Scientist: A tryptophan in a loop near the end of the chain marks this site on our target, a SUKH-3 domain-containing protein from Streptomyces. The binder is an antibody Fv, numbered sequentially along each chain rather than by an antibody scheme.

Target: MDFTSGLTPTTMAALRLAGWFPGRCVDVSSDVQSLEGQGYVPSPVTTDFLASFRGLKIGPAREDGPNFINGEPFFVDAVGVGGRHQDEASVIGSVIGGSWFPVGWWLSYSHVFMRQDGAVAAYANGLIWSLGSTPGEGLDLMVSADRPLICVHAPNGMKPWPK

Starting design: VH: QVQLKESGPGLVAPSQSLSITCTVSGFSLTSYGVSWIRQPPGKGLEWLGVIFAQGFTFYNSAFLSRLSISKDNSKSQVFLKMNSLQTDDTAIYYCVRRRGSRLDVWGAGTTVTVSS VL: DVLMTQTPLSLPVSLGDQASISCRSSQSFSPLIADYLFEWYLQKPGQSPQLLIYKASKRFSGVPDRFSGSGSGTDFTLKINRVEAEDLGLYYCFQRGELNSTFGGGTKLEIK

Modelled complex:
């Protein structure tokens, strides 16, 4: 699956800087099997995403993005997130539907998940951000901060941001 | 110029509540988080908690039952409240800007003495 | 929660000496992110703490190149190549955890 079609030039540059190249395909079968054994449901999209990007530190393009501060990379590390945060994937599913698979860390405090159709969300202490409806939209946002963060769920007394 | 300024009560009786206000300038609380850190006399730094730009909080588990952090973005203020003070809560209290992973700008601190 | 074991607690030096301060975290994070979670701070006498090193090895703006940070995983080291009088004070390691962030116990760098 080609996740780079339609990416901005800035995101393409960030991928190459992180060590990505056309045709990159890492064997993720043991990672996926381990995560399946923990109750996660893999999909062709999530498996292919990890095969393309596992182990990379992607972005940011600059420390101060136009819409928010995004001064830390997206770290593609499904096993690192998934082994400790199964309950977070369930919460995301209960709020915005679908089955969510771990993919990595972003902003050092948020855990990034991908739905079976490629939608991307981040979880941090009860807040849920929608990062994009496709993996490419999620990558563009995390690299460039080219649109506002969209909070789709906030716990007890917190208000979603942006509304 | 980025600044954080703590304003607290100075002297508090045991069993009472502490309230400290951190007033920030030169940056937006919608873009940066703020951590609270204290230093008891002659002792090391103790991380208390953080409120992030998006409004969520993490607390040191030792203080979870009696500590709350909140903010008012429009007033550029972050608030620390700690209940059930004891004499070993005597410390300098700092508010500190968080930029990504870094605690990059520190307030001068405010001294709180808990004494009968 | 993360426990940070910092050694030594006191480090007496002569000016011009090399100094080395060690910090061990009780929690192992993924190798991809562990360094991003790790920092060093200096508190000079009578001052607020200041950031010295972030991302385990990156010097903050204005920090002299005699300071260097290294390490990964659970073991981290701060080195000062030639100690100057302005380097004296309390040094703290700091690591973010998933729920908490934790300072080490501190190291007092002082004149013999």

Colleague: The structures and binding changes all come from computer predictions, not measurements. At the start, the heavy chain's second binding loop meets that tryptophan, target Trp161, and target Tyr109. Its third loop faces target acids, while the light chain reaches target Phe75 and Arg84.

Scientist: Do aspartate in place of heavy-chain Thr30 and proline in place of heavy-chain Ala53 strengthen the binder's hold?

Colleague: Yes, predicted binding strengthens, and this becomes the running best. Position 30 has no stable contact either way, and proline only grazes target Trp161, as alanine does. Proline may stiffen the loop, but the contacts don't explain the gain or separate the mutations.

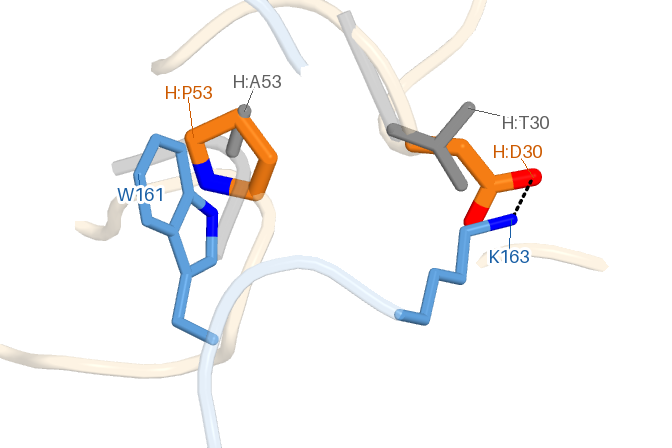
Aspartate in place of heavy-chain Thr30 and proline in place of Ala53 near target Trp161 and Lys163, with old side chains gray, new ones orange and the target blue. These views use one predicted model apiece and draw its polar contacts as dashes; the description keeps to bonds found in a majority of the models.

Scientist: Any binding penalty from tryptophan in place of heavy-chain Phe58?

Colleague: Yes, a large predicted penalty. Phenylalanine rests against target Tyr109, whereas the variant can't be placed reliably. The bigger ring may not fit.

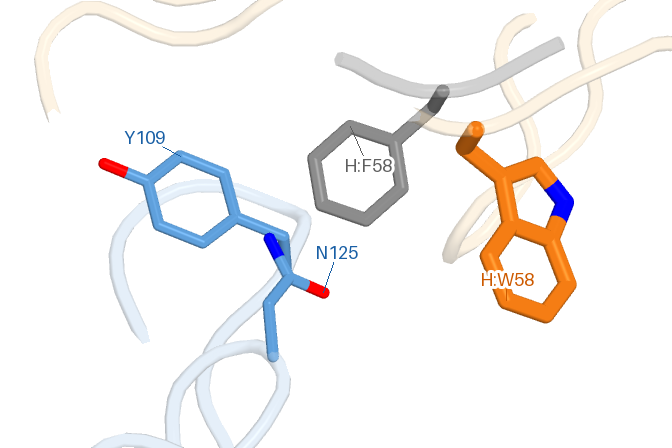
Tryptophan in place of heavy-chain Phe58, with target Tyr109 and Asn125.

Scientist: Would you expect isoleucine in place of heavy-chain Phe56, with tyrosine in place of light-chain Leu32, to loosen the hold?

Colleague: Yes, it loosens greatly in the model. Phe56 lies against target Tyr109 and Leu127, and Leu32 against target Gly55, Lys57 and Phe75. Both patches face a new shape, but the variant's pose is uncertain and neither mutation can be singled out.

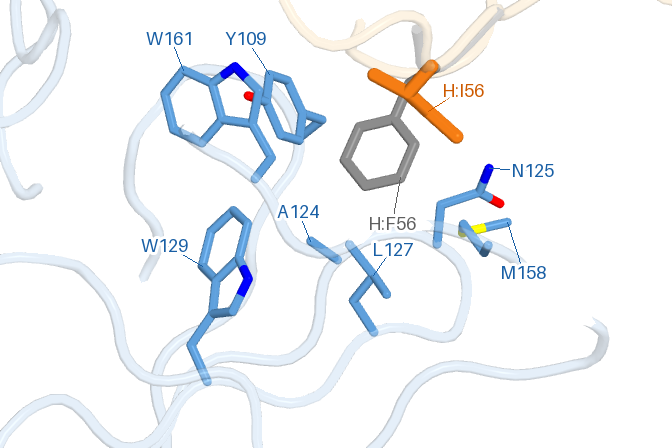
Isoleucine in place of heavy-chain Phe56, overlaid on the earlier pose near target Tyr109 and Leu127.

Scientist: Does lysine in place of heavy-chain Arg98 reduce affinity?

Colleague: Yes, predicted affinity seems to decrease. Arginine hydrogen-bonds to target Ser108, and the lysine variant has no dependable pose. The charge is preserved, so arginine's reach or its flat, hydrogen-bonding tip probably matters.

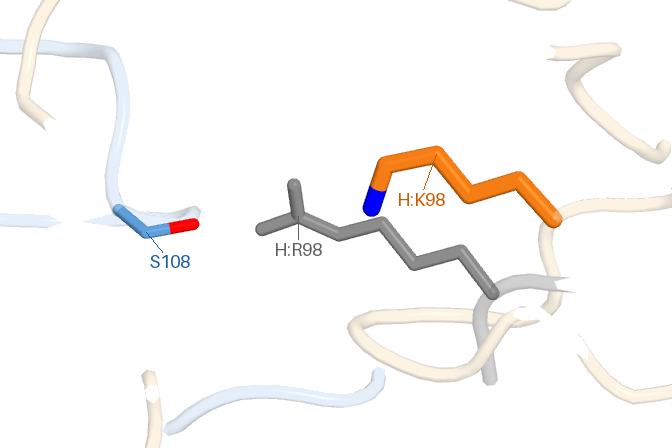
Lysine in place of heavy-chain Arg98, with target Ser108.

Scientist: Do isoleucine in place of heavy-chain Pro53 and leucine in place of heavy-chain Arg99 strengthen binding?

Colleague: No, computed binding gets much weaker, and the pose becomes doubtful. Pro53 only brushes target Trp161, while Arg99 makes a salt bridge with target Glu63 that leucine cannot. This step alone can't divide the blame.

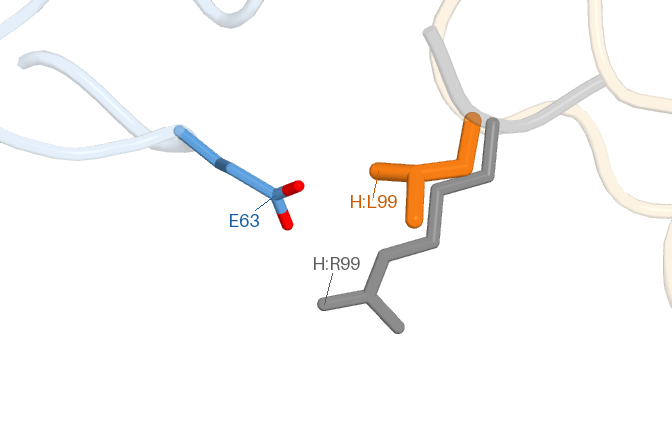
Leucine in place of heavy-chain Arg99, with target Glu63.

Scientist: Any penalty from leucine in place of heavy-chain Arg99 by itself?

Colleague: Yes, a large one is predicted, again without a trustworthy pose. This mutation is enough on its own, probably because it sets a greasy side chain where target Glu63 had a positive partner.

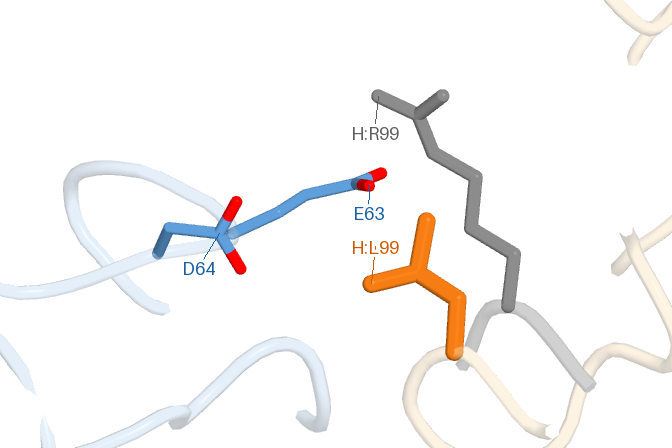
Leucine in place of heavy-chain Arg99, with target Glu63 and Asp64.

Scientist: Take glutamate in place of heavy-chain Gln54 and, on the light chain, tyrosine in place of Phe29, aspartate in place of Pro31 and glutamate in place of Asn100. Would you expect the hold to loosen?

Colleague: No, the modelled hold tightens, and all four join the running best. Glu54 keeps glutamine's hydrogen bond to target Tyr109 and contact with Trp161, and now also leans on Tyr109. Position 29 still skims target Arg84, while 31 and 100 make no lasting contact. Light-chain Asp35 gains a salt bridge to target Lys57. Closer packing and charge pairing may help, but no single mutation earns the credit.

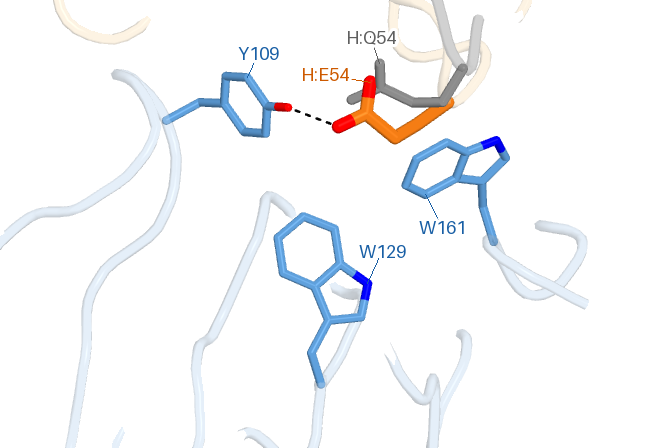
Glutamate in place of heavy-chain Gln54, with target Tyr109, Trp129 and Trp161.

Scientist: Do arginine in place of heavy-chain Phe56 and histidine in place of light-chain Tyr29 reduce affinity?

Colleague: Yes, computed affinity falls sharply. Phe56 covers target Ala124, Asn125, Leu127 and Met158. Arginine hydrogen-bonds to the Asn125 backbone but leaves Ala124 and Leu127. Histidine loses the faint touch on target Arg84, and heavy-chain Glu54 stops packing against target Tyr109. Lost hydrophobic contact is a plausible cause, though either mutation could contribute.

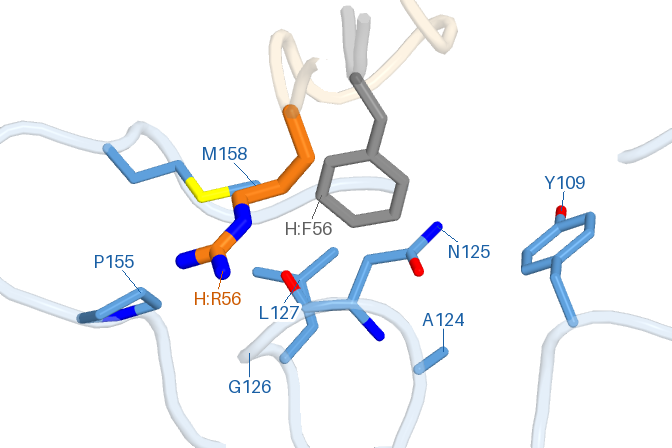
Arginine in place of heavy-chain Phe56, with target Ala124, Asn125, Leu127 and Met158.

Scientist: Does asparagine in place of heavy-chain Phe56 strengthen the hold?

Colleague: No, predicted binding gets weaker. Asparagine stays against target Asn125 and Met158 and hydrogen-bonds to the Ala124 backbone, but no longer packs against Ala124 or Leu127. Heavy-chain Asp30 also gains a backbone hydrogen bond with target Trp161. These polar contacts apparently don't make up for the ring.

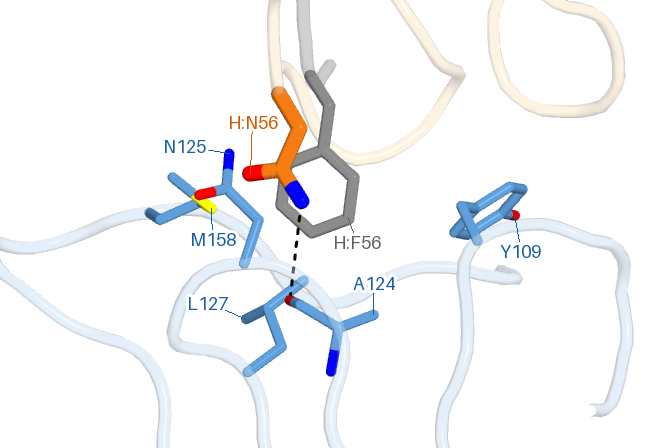
Asparagine in place of heavy-chain Phe56, with target Ala124, Asn125, Leu127 and Met158.

Scientist: Any penalty from proline in place of heavy-chain Glu54?

Colleague: None; the model gives it a bonus, and it enters the running best. Proline gives up the hydrogen bond to target Tyr109 but still sits against Tyr109 and Trp161. A rigid, nonpolar ring may suit those aromatics better. Contacts shift elsewhere too: light-chain Glu98 gains a hydrogen bond to target His111, and heavy-chain Ser101 loses one to target Glu72.

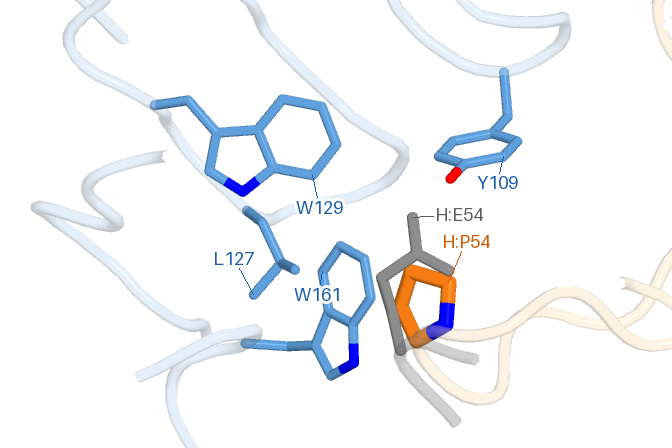
Proline in place of heavy-chain Glu54, with target Tyr109, Leu127 and Trp161.

Scientist: Consider serine in place of both heavy-chain Pro53 and Phe56, aspartate in place of heavy-chain Gly100, and asparagine in place of light-chain Arg96. Would you expect a looser hold?

Colleague: Yes, far looser by prediction. Ser53 still meets target Trp161, but Ser56 retains only target Asn125 from phenylalanine's broad patch. Where glycine just grazes target Glu72, Asp100 brings negative charge close to both Glu72 and Glu63. Asn96 loses arginine's salt bridge to target Glu72 and hydrogen bond to Ser108. Repulsion and lost contacts could both hurt, in unknown shares.

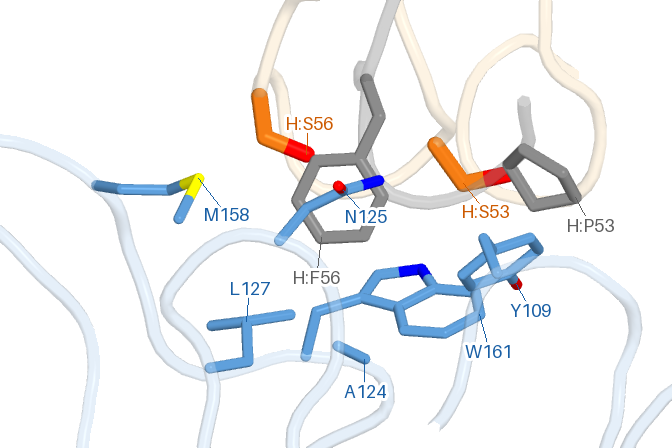
Serine in place of heavy-chain Phe56 and Pro53, with target Tyr109, Asn125, Leu127 and Trp161.

Scientist: Does aspartate in place of heavy-chain Gly33 reduce affinity?

Colleague: No, predicted affinity seems steady, so the running best stands. Neither residue consistently touches the target. Heavy-chain Phe58 slips off target Asn125 and light-chain Tyr36 off target Glu72, at little apparent cost.

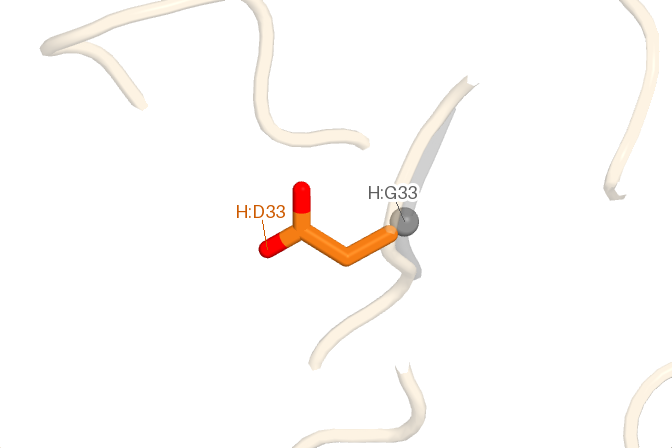
Aspartate in place of heavy-chain Gly33, with no target residue near enough to show.

Scientist: On the heavy chain, do threonine in place of Asp30, aspartate in place of Ser31, alanine in place of Pro53 and glutamine in place of Pro54 strengthen binding?

Colleague: No, modelled binding gets weaker. Positions 30 and 53 meet target Trp161 much as before. Asp31 sits closer against target Ile69 and adds a backbone hydrogen bond with Asn70, while Gln54 hydrogen-bonds to target Tyr109. However, heavy-chain Phe56 leaves target Ala124, and light-chain Glu98 loses target His111. Removing both prolines may relax the loop, but this step doesn't isolate that.

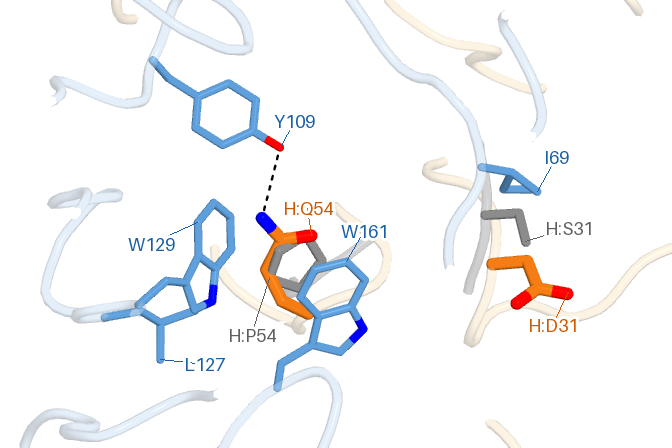
Glutamine in place of heavy-chain Pro54 and aspartate in place of Ser31, with target Ile69, Tyr109 and Trp161.

Scientist: Any penalty from lysine in place of light-chain Leu99?

Colleague: None; it's a predicted bonus and is carried forward. Neither side chain has a regular target partner, so the effect looks indirect. Light-chain Ser30 gains a hydrogen bond to target Asp77, light-chain Arg96 gains one to the target Ser108 backbone, and heavy-chain Arg99 settles against target Glu63. Some packing by heavy-chain Phe56 and Phe58 is lost, so the contacts give no clear explanation.

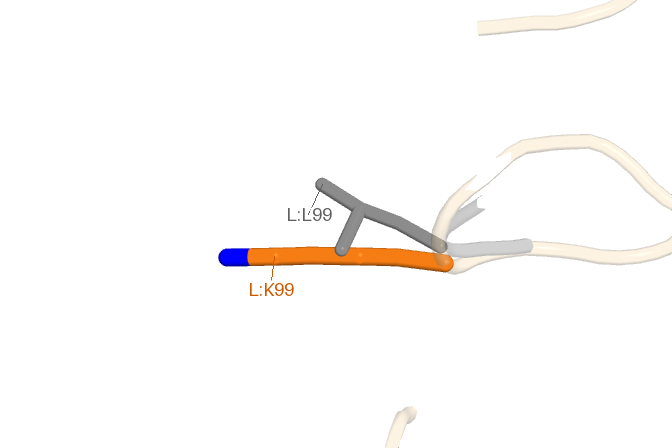
Lysine in place of light-chain Leu99, with no target residue within drawing range.

Scientist: Would you expect phenylalanine in place of light-chain Leu32 to loosen the hold?

Colleague: No, the computed hold is about unchanged, and leucine stays. Both lie against target Gly55, Lys57 and Phe75. Phenylalanine adds target Asp77 but loses the backbone hydrogen bond with Lys57, perhaps an even trade.

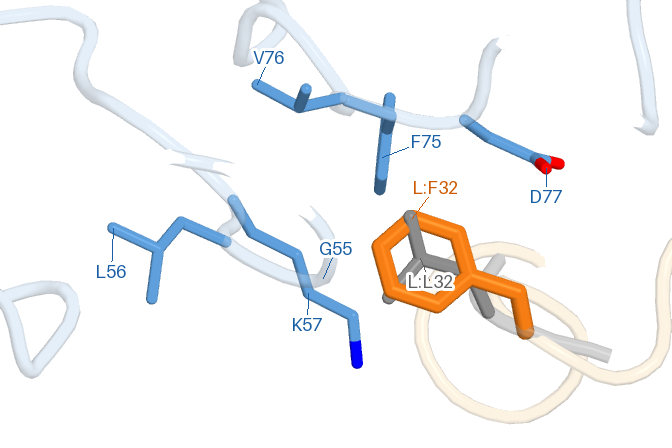
Phenylalanine in place of light-chain Leu32, with target Gly55, Lys57, Phe75 and Asp77.

Scientist: Which design comes out best overall?

Colleague: The one carrying heavy-chain Asp30, Pro53 and Pro54 with light-chain Tyr29, Asp31, Lys99 and Glu100. It is predicted to bind far better than the start, and its interface is modelled with confidence.

Final design: VH: QVQLKESGPGLVAPSQSLSITCTVSGFSLDSYGVSWIRQPPGKGLEWLGVIFPPGFTFYNSAFLSRLSISKDNSKSQVFLKMNSLQTDDTAIYYCVRRRGSRLDVWGAGTTVTVSS VL: DVLMTQTPLSLPVSLGDQASISCRSSQSYSDLIADYLFEWYLQKPGQSPQLLIYKASKRFSGVPDRFSGSGSGTDFTLKINRVEAEDLGLYYCFQRGEKESTFGGGTKLEIK

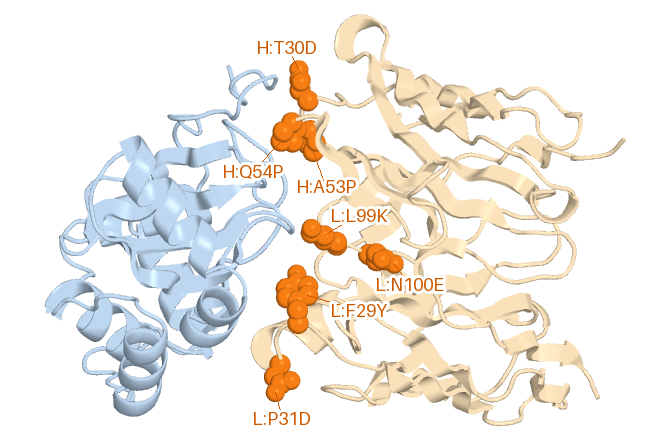
The final complex, with the target pale blue, the binder pale orange and side chains that differ from the start as orange spheres.

Scientist: So what does this target want from a binder?

Colleague: The predictions favor nonpolar rings around target Tyr109, Leu127, Met158 and Trp161: heavy-chain Phe52, Phe56 and Pro54, with Pro53 alongside. They favor positive charge facing target Glu63, Asp64 and Glu72, supplied by heavy-chain Arg99 and Arg102 and light-chain Arg96, although only Arg99 is changed alone. Light-chain Leu32, Ile33 and Tyr36 cover target Phe75, with leucine or phenylalanine acceptable at 32, and light-chain Glu98 pairs with target Arg84. Lysine is preferred to leucine at light-chain 99.

On the heavy chain, the predictions argue against a polar residue at 56, tryptophan at 58, lysine at 98, leucine at 99 and, less certainly, an acid at 100 beside the target's own acids.